Residue edits to a 93-residue minibinder against an AsnC/Lrp ligand-binding domain protein

The surface in question is one exposed strand of the target, Glu71 to Asp80, with a helix beside it that offers Ile53, His54, Glu57, Met61 and His65, and a chain end carrying Asp81, Val83, Leu84 and Glu85. It mixes greasy patches with many acidic side chains. The target is an AsnC/Lrp ligand-binding domain protein from the TACK group of archaea. Everything said here about structure or binding comes from computer prediction, and none of it was measured.

Target sequence: MEAYIFVKIAGQSDMCGYNRSVLERIAKIKGVKDAQLLFGDYDAIVFLDLPKIHDIENTVMEEIHLVEGVESTLTLLSVDDEVLE

The starting minibinder laid its first strand along the target's strand. Backbone hydrogen bonds ran from Lys4 to Asp81, Val6 to Val79, Leu8 to Leu77, Ser10 to Thr75, Val12 to Thr73 and Arg14 to Glu71. Its helix covered the chain end and reached Ile53 and His54, while Arg28 on its second strand formed a salt bridge with Glu57. Each variant below was built on the incumbent, meaning the best design up to that point.

Starting design: GPKKRVFLQSEVTRKKDKNGKESITMDRQIVDKKGKVLAEINVDLKSGKIKLIKIASKKGAKALDLLLELVANLEEDEDDDEEPLVFIIEVDN

In silico complex, binder last:
């Protein structure tokens, strides 16, 4: 199951490498397939691939959000509509 | 298949106040392909209390079950008086 996690990093490190260091720590998390810095309202995008929605949830809440500097996340994932039947 | 998809959108924000006290809030939505919110939940993760439940359609009832299943792992505050899950159901007319 694939999810995209937009990450806002606490915005006022004066160090140009700070966001990259945060992202490198995120990239070590199990299930992270890719992580890239962004320009815009979010500072990074993280791509997760994990077996279940619950695994994605736990990774966001118990792993990504525990990385120092992570201020907020927006998780986007799509599911087959049959889960609503 | 991937023919029909709905989207889970979950925004989690962690803030620290002047005293070093953290607050964590979560806003979760199930959204259809047209961007219509089928269900929404807003949770104060410090207290474990759900502040808002919104259901926009009959599909929203199933969407709410998915949101609640995901929230069940996030109740960490044991000092509340163990209030039951409180929710308000709105029908989008």
């Amino acid at each position: 199951m694939e999810a995209y996690i937009f990450v806002k990093i606490a915005g006022q490190s004066d160090m140009c490498g700070y966001n990259r260091s945060v992202l490198e720590r995120i990239a070590k998390i199990k299930g992270v397939k890719d992580a890239q810095l962004l320009f815009g309202d979010y500072d990074a995008i993280v791509f997760l691939d994990l077996p279940k929605i619950h695994d994605i949830e736990n990774t966001v809440m118990e792993e990504i959000h525990l990385v120092e500097g992570v201020e907020s996340t927006l998780t986007l994932l799509s599911v087959d509509d049959e889960v609503l039947e | 298949g991937p023919k029909k998809r709905v989207f889970l959108q979950s925004e989690v924000t962690r803030k620290k106040d002047k005293n070093g006290k953290e607050s964590i809030t979560m806003d979760r939505q199930i959204v259809d392909k047209k961007g219509k919110v089928l269900a929404e939940i807003n949770v104060d993760l410090k207290s474990g209390k759900i502040k808002l439940i919104k259901i926009a359609s009959k599909k929203g009832a199933k969407a709410l079950d998915l949101l609640l299943e995901l929230v069940a792992n996030l109740e960490e505050d044991e000092d509340d008086d163990e209030e039951p899950l409180v929710f308000i159901i709105e029908v989008d007319n």

1. The first variant carried two edits, Arg5Lys on the first strand and Arg28Lys on the second. It was predicted to bind better than the starting design and became the incumbent. Arg5 had hydrogen-bonded to the target's Ser78, whereas Lys5 formed a salt bridge with Asp80. Lys28 kept the salt bridge to Glu57 that Arg28 had made. The new charge pairing at Asp80 may have contributed, but the two edits were not separated.

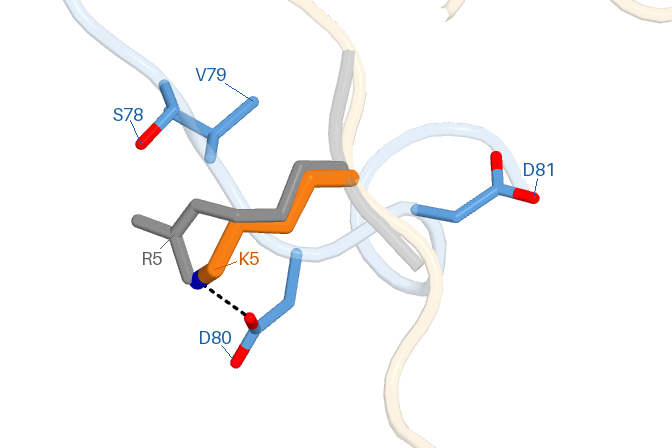
Arg5Lys, with the old side chain in gray, the new one in orange, and the target's Ser78, Val79, Asp80 and Asp81 in blue. Only one of the repeated predictions is pictured each time, with dashes for its possible hydrogen bonds; the text goes by what most predictions agree on, which may be fewer bonds.

2. Next came Gln9Met, a single edit in the middle of the first strand. This variant was expected to be a stronger binder, and Met9 was carried forward. Gln9 had touched only the target's Leu76, while Met9 reached both Leu74 and Leu76. A nonpolar side chain probably suits a spot flanked by two leucines better than a polar amide does.

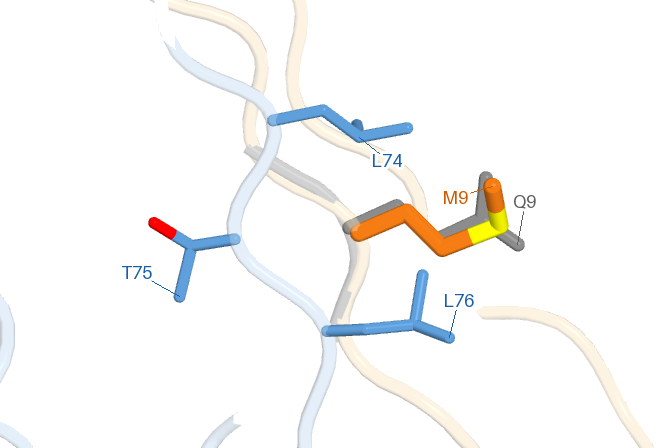
Gln9Met beside the target's Leu74, Thr75 and Leu76.

3. This variant paired Lys28Arg with Lys59Leu, the latter on the binder's helix. Together they were expected to hurt binding badly, so the incumbent stayed. Arg28 still held its salt bridge to Glu57. Lys59 had contacted Asp81 and Leu84 and formed a salt bridge with Asp81, but Leu59 kept only the Leu84 contact. Losing a positive charge next to an aspartate is a likely part of the cost, though the pair leaves the blame unassigned.

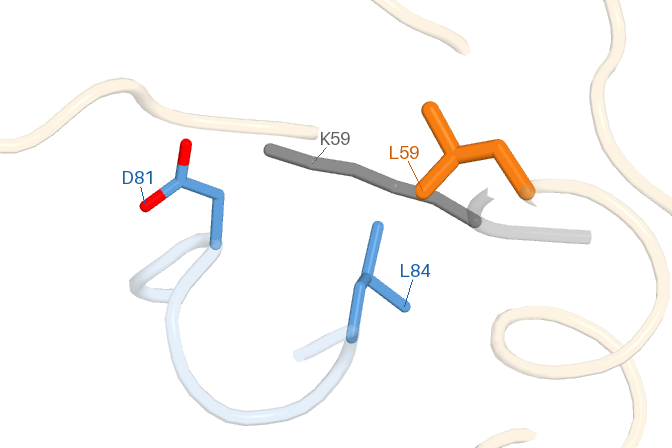
Lys59Leu near the target's Asp81 and Leu84.

4. Lys28Val was tried alone, and it was predicted to bind far worse than the incumbent, which was kept. Lys28 had formed a salt bridge with the target's Glu57, and Val28 made no lasting contact with the target. The binder's Ser10 picked up a hydrogen bond to Glu57, while Lys62 lost its contact with Glu85. Valine has no charge to offer a glutamate, which plausibly explains much of the drop.

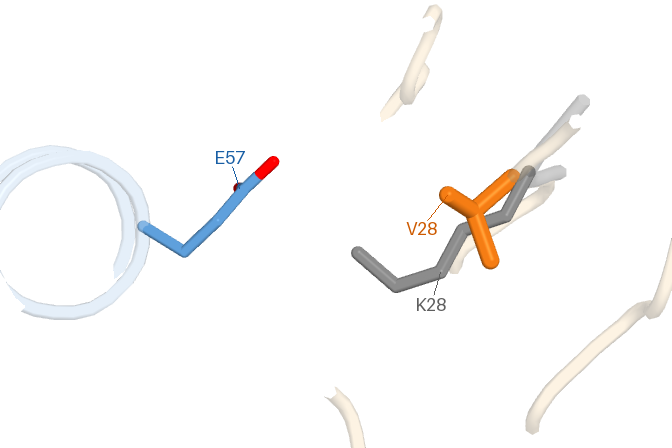
Lys28Val facing the target's Glu57.

5. Lys28Met was combined with Glu75Asp on the helix. The variant was expected to be a weaker binder, and neither edit was kept. Met28 lost the salt bridge to the target's Glu57 and found no lasting contact to replace it. The binder's residue 75 had no steady contact as either Glu or Asp. The missing charge at position 28 is the likelier cause, but the pair does not prove it.

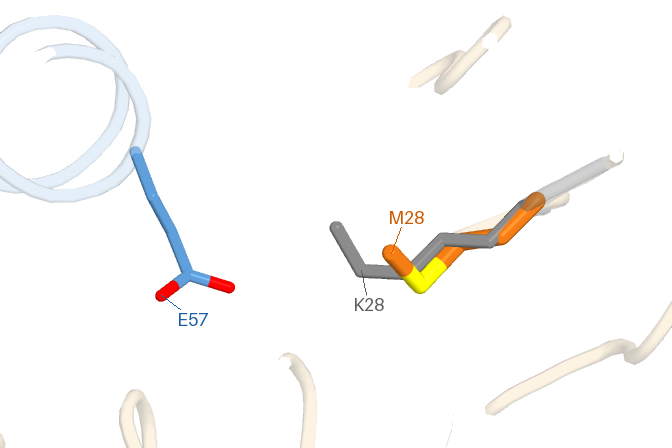
Lys28Met facing the target's Glu57.

6. Here Lys5Arg and Met9Gln restored the starting residues at both positions. The double edit was predicted to bind worse, so Lys5 and Met9 remained. Arg5 gained hydrogen bonds to Ser78 and touched Ser78, Val79 and Asp80, but the salt bridge to Asp80 was gone. Gln9 kept Leu76 and lost Leu74, and the binder's Arg14 lost its contact with His65. More contacts at position 5 did not rescue the variant; the lost nonpolar contact at position 9 may have mattered.

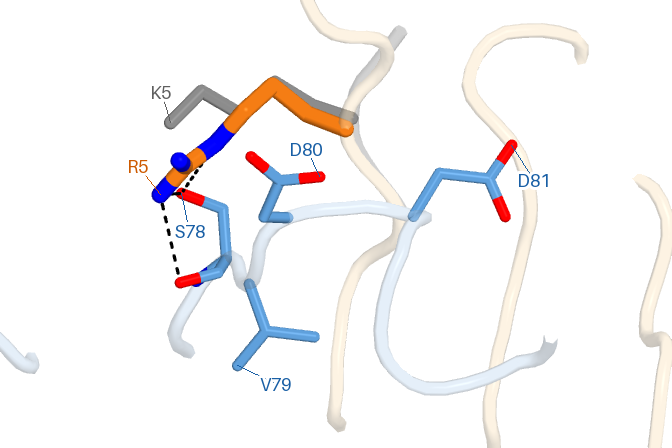
Lys5Arg near the target's Ser78, Val79, Asp80 and Asp81.

7. Leu8Val on the first strand was joined by Lys62Glu on the helix. Binding was predicted to be far worse, and the incumbent was retained. Val8 kept both the backbone pairing and the side-chain contact with the target's Leu77. Lys62 had rested against Leu84 and Glu85, while Glu62 merely grazed Leu84. Placing a negative charge near the target's Glu85 is a plausible problem, though Leu8Val cannot be cleared.

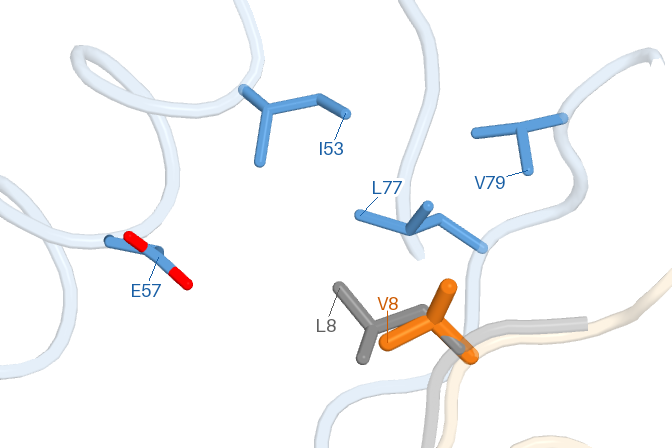
Leu8Val near the target's Ile53, Glu57, Leu77 and Val79.

8. Lys4His and Ala63Tyr were introduced together, and the variant was expected to be a weaker binder than the incumbent, which stayed. His4 preserved the backbone pairing and contact with Asp81. Tyr63 gained a hydrogen bond to Asp81 and touched Leu84, where Ala63 had hardly met the target. In exchange, the binder's Lys59 lost its salt bridge to Asp81 and its contact with Leu84. The bulky tyrosine may have displaced that lysine.

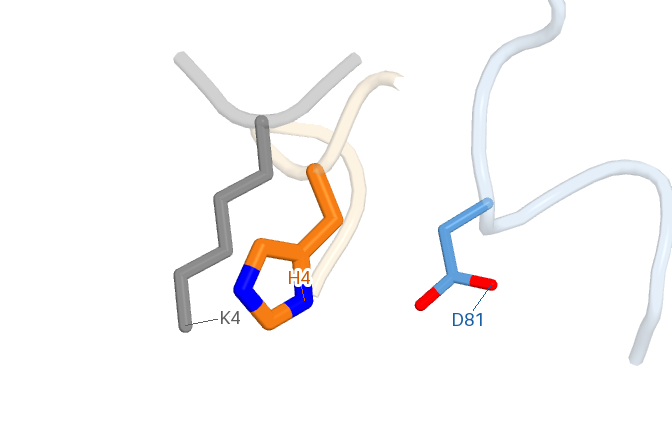
Lys4His beside the target's Asp81.

9. Ser10Ala, a single edit on the first strand, was predicted to bind far worse, so Ser10 was kept. Ala10 retained the backbone hydrogen bonding to the target's Thr75, and the binder's Leu45 even gained a contact with Met61. The listed contacts do not explain so large a loss. The only chemical change was the removal of a small polar group.

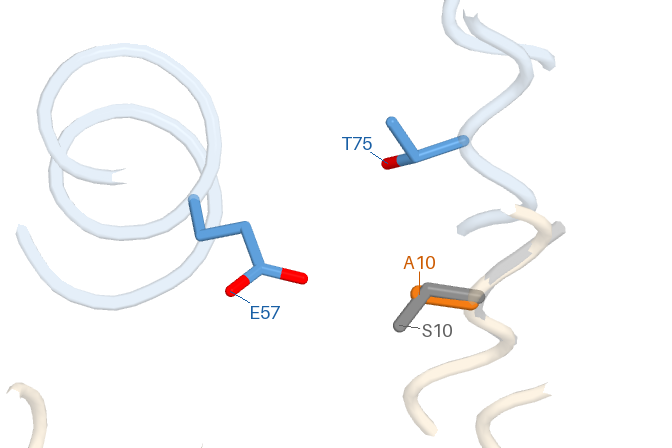
Ser10Ala near the target's Glu57 and Thr75.

10. Ser10Ala returned alongside Val12Phe. The combination was expected to hurt severely, and the incumbent was unchanged. Val12 had sat against the target's Met61 and His65 and paired with Thr73 through its backbone. In this model neither Ala10 nor Phe12 could be placed reliably. Phenylalanine may be too large for the site, but Ser10Ala was already costly alone.

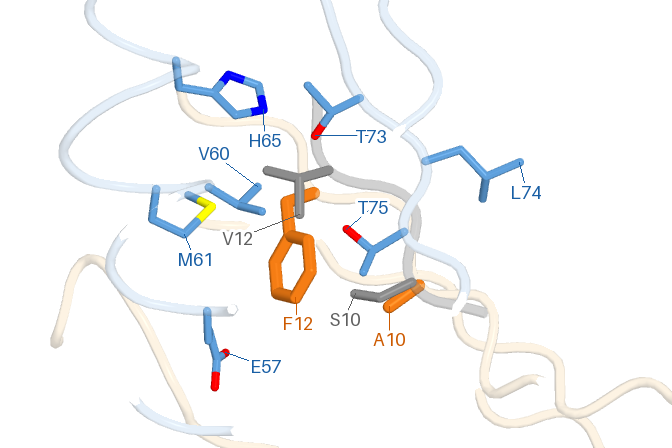
Ser10Ala and Val12Phe near the target's Glu57, Val60, Met61, His65, Thr73, Leu74 and Thr75.

11. The next variant combined Val12Gln with Leu70Asn on the helix. It was predicted to bind far worse and was dropped. Val12 had touched Met61 and His65, and the binder's Leu70 had covered the target's Ile53. Neither replacement settled into a trustworthy position. Both edits put a polar amide where a greasy side chain had been, a plausible reason for the loss, with the shares unknown.

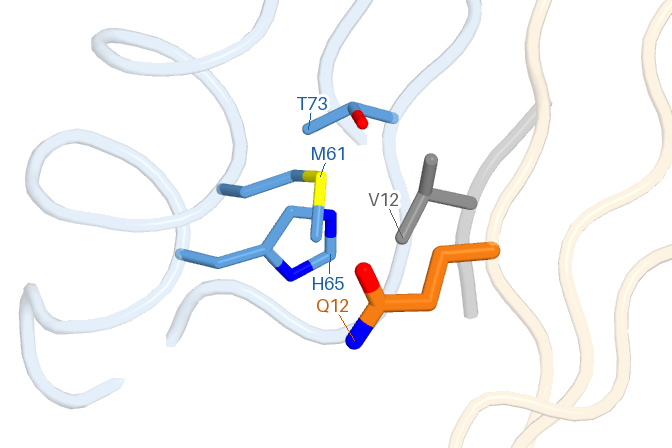
Val12Gln near the target's Met61, His65 and Thr73.

12. Lys4Leu and Arg14Lys changed two positions near opposite ends of the first strand. The variant was expected to be a much weaker binder, so both original residues stayed. Leu4 still paired with and touched Asp81. Arg14 had hydrogen-bonded through its side chain to the backbone of Met61 and leaned on His65; Lys14 bonded to the backbone of His65 instead and lost that side-chain contact. Leucine also gave up a positive charge beside an aspartate, but which edit did more harm is unresolved.

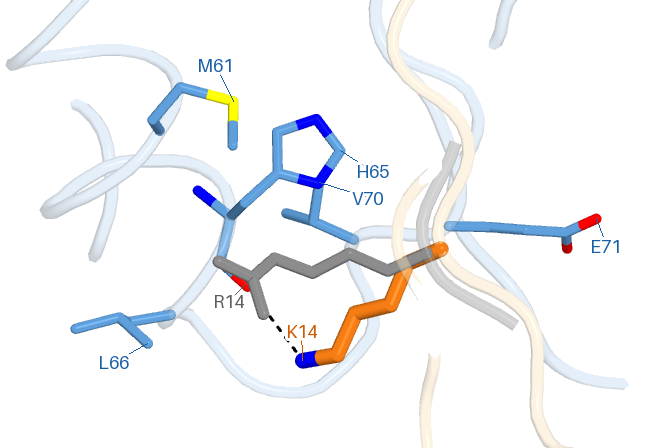
Arg14Lys near the target's Met61, His65, Leu66, Val70 and Glu71.

13. Ser10Leu was made together with Glu76Ala on the helix. Binding was predicted to be far worse, and the incumbent held. Ser10 had paired with the target's Thr75, but Leu10 had no dependable placement, and neither did Ala76. Glu76 had made no steady contact beforehand. A large greasy side chain probably fits poorly where a small serine had been.

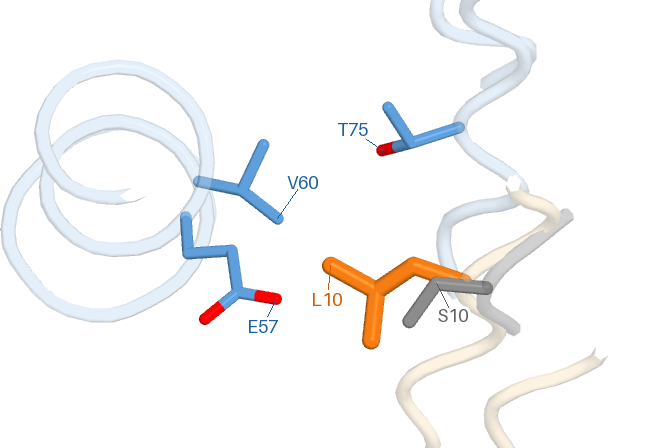
Ser10Leu near the target's Glu57, Val60 and Thr75.

14. Leu8Ile on the first strand was paired with Leu66Phe on the helix. This variant was predicted to bind better, and both edits entered the incumbent. Ile8 kept its pairing and contact with Leu77 and added Val79. Phe66 rested on the target's Val83, which Leu66 had hardly met. The binder's Asp77 also gained a hydrogen bond to His54, while Val6 lost Leu84. Added nonpolar contact is a reasonable explanation, but credit cannot be divided.

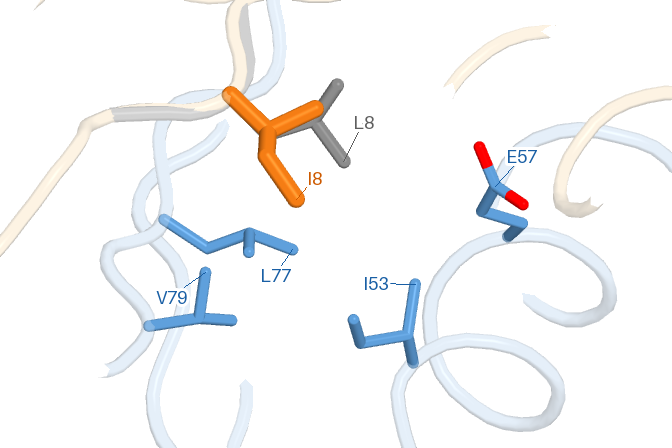
Leu8Ile near the target's Ile53, Glu57, Leu77 and Val79.

15. Val12Ile, made alone, was expected to hurt, and Val12 was kept. Ile12 held the same contacts with Met61, His65 and Thr73, and the binder's Lys3 gained a salt bridge to Asp80. Elsewhere, the binder's Met9 lost the target's Leu74, its Asn73 lost a backbone hydrogen bond to His54, and its Leu74 lost Glu57. Ile12's slightly larger size may have disturbed these neighbors.

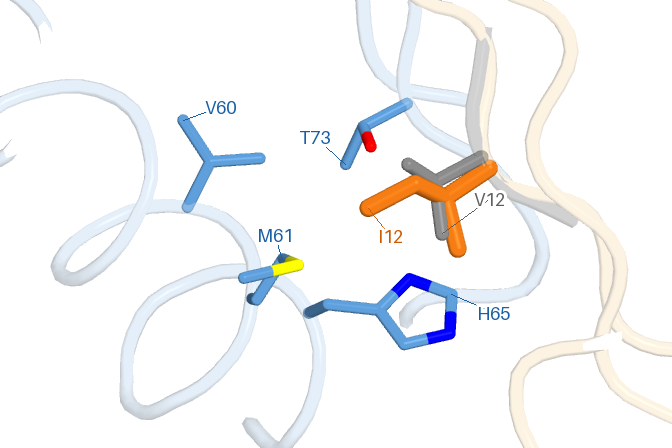
Val12Ile near the target's Val60, Met61, His65 and Thr73.

16. Met9Ala was then added to Val12Ile. The pair was predicted to bind worse than the incumbent, so neither edit was carried forward. Ala9 made only slight contact with Leu74, Thr75 and Leu76, while Ile12 kept its usual contacts. Lys3 bridged to Asp80 and Arg14 bonded to His65, but the binder's Lys59 lost Leu84, and Asn73 and Asp77 lost hydrogen bonds to His54. Val12Ile alone had already been unfavorable.

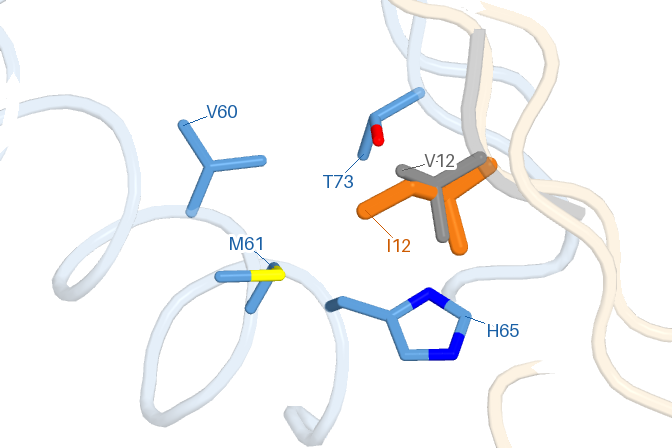
Val12Ile, from the variant that also carried Met9Ala, near the target's Val60, Met61, His65 and Thr73.

17. Met9Ala was tested by itself. It was predicted to bind about as well as the incumbent, which kept Met9. Met9 had touched the target's Leu74 and Leu76; Ala9 only skimmed Leu74, Thr75 and Leu76. The smaller contact carried no clear predicted penalty, perhaps because alanine is still nonpolar.

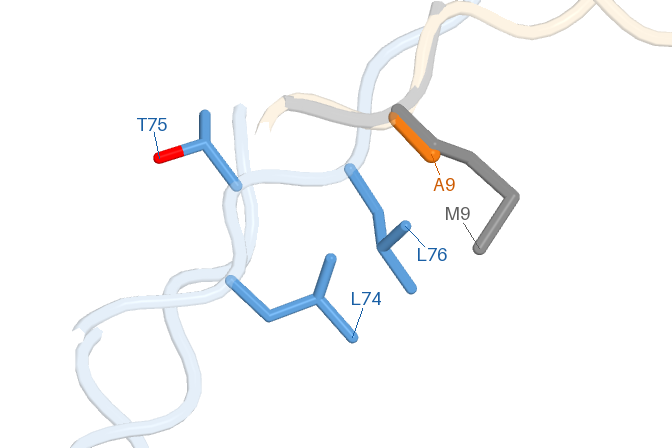
Met9Ala near the target's Leu74, Thr75 and Leu76.

18. Ala63Val and Glu76Phe, both on the helix, came together. They were expected to weaken binding greatly, and the incumbent remained. Val63 met Leu84 no better than Ala63 had, and Phe76 made no lasting contact. Val6 regained Leu84, but the binder's Val12 lost Met61, Lys59 lost Leu84 and Leu70 lost Ile53. The added bulk may have shifted the helix, though the pair hides which edit was responsible.

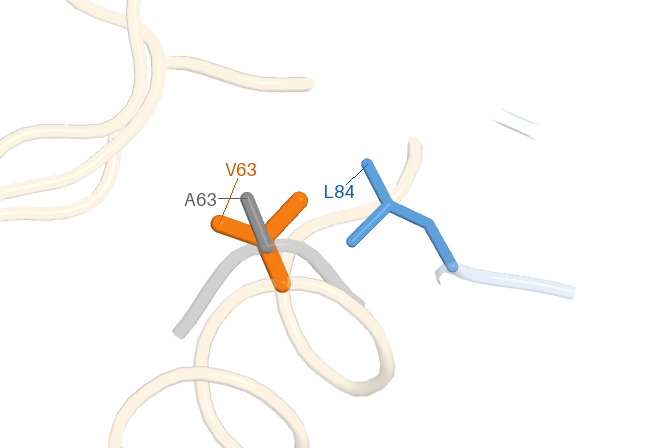
Ala63Val near the target's Leu84.

The best design overall was therefore the one from variant 14, carrying Arg5Lys, Leu8Ile, Gln9Met, Arg28Lys and Leu66Phe. It was predicted to bind far better than the starting design.

Final design: GPKKKVFIMSEVTRKKDKNGKESITMDKQIVDKKGKVLAEINVDLKSGKIKLIKIASKKGAKALDFLLELVANLEEDEDDDEEPLVFIIEVDN

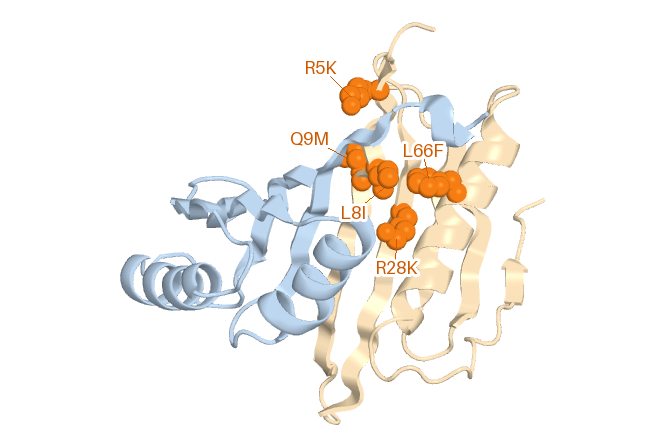
The whole final complex, with the target in pale blue, the binder in pale orange, and the side chains that differ from the start as orange spheres.

What this target wants from a binder, as far as the predictions go, is a well-paired first strand with positive charge at its acidic spots. Position 28 gives the clearest charge lesson: Lys was favored opposite Glu57, and Val alone was costly. Arg kept the same salt bridge, but was never compared with Lys in isolation. Lys at 59 and 62, near Asp81 and Glu85, also looks worth keeping, although their replacements were tested only in pairs. The same caution applies to Lys5 near Asp80, and to Lys4 and Arg14.

Along the strand, position 10 favors a small, polar Ser, since even Ala was predicted to be costly. Position 12 favors Val: Ile was worse alone, and Phe and Gln failed in combinations. Position 9 favors a nonpolar side chain over Gln, with Met and Ala about equal. Ile8 and Phe66 were favored together, over Leu at both positions.

The predictions advise against removing the charge at 28, enlarging position 12, or altering Ser10. Bulk at 63 and a polar residue at 70 look risky, but those edits never stood alone. Backbone pairing that survives an edit is no guarantee: Ser10Ala kept its pairing and was still predicted to bind far worse.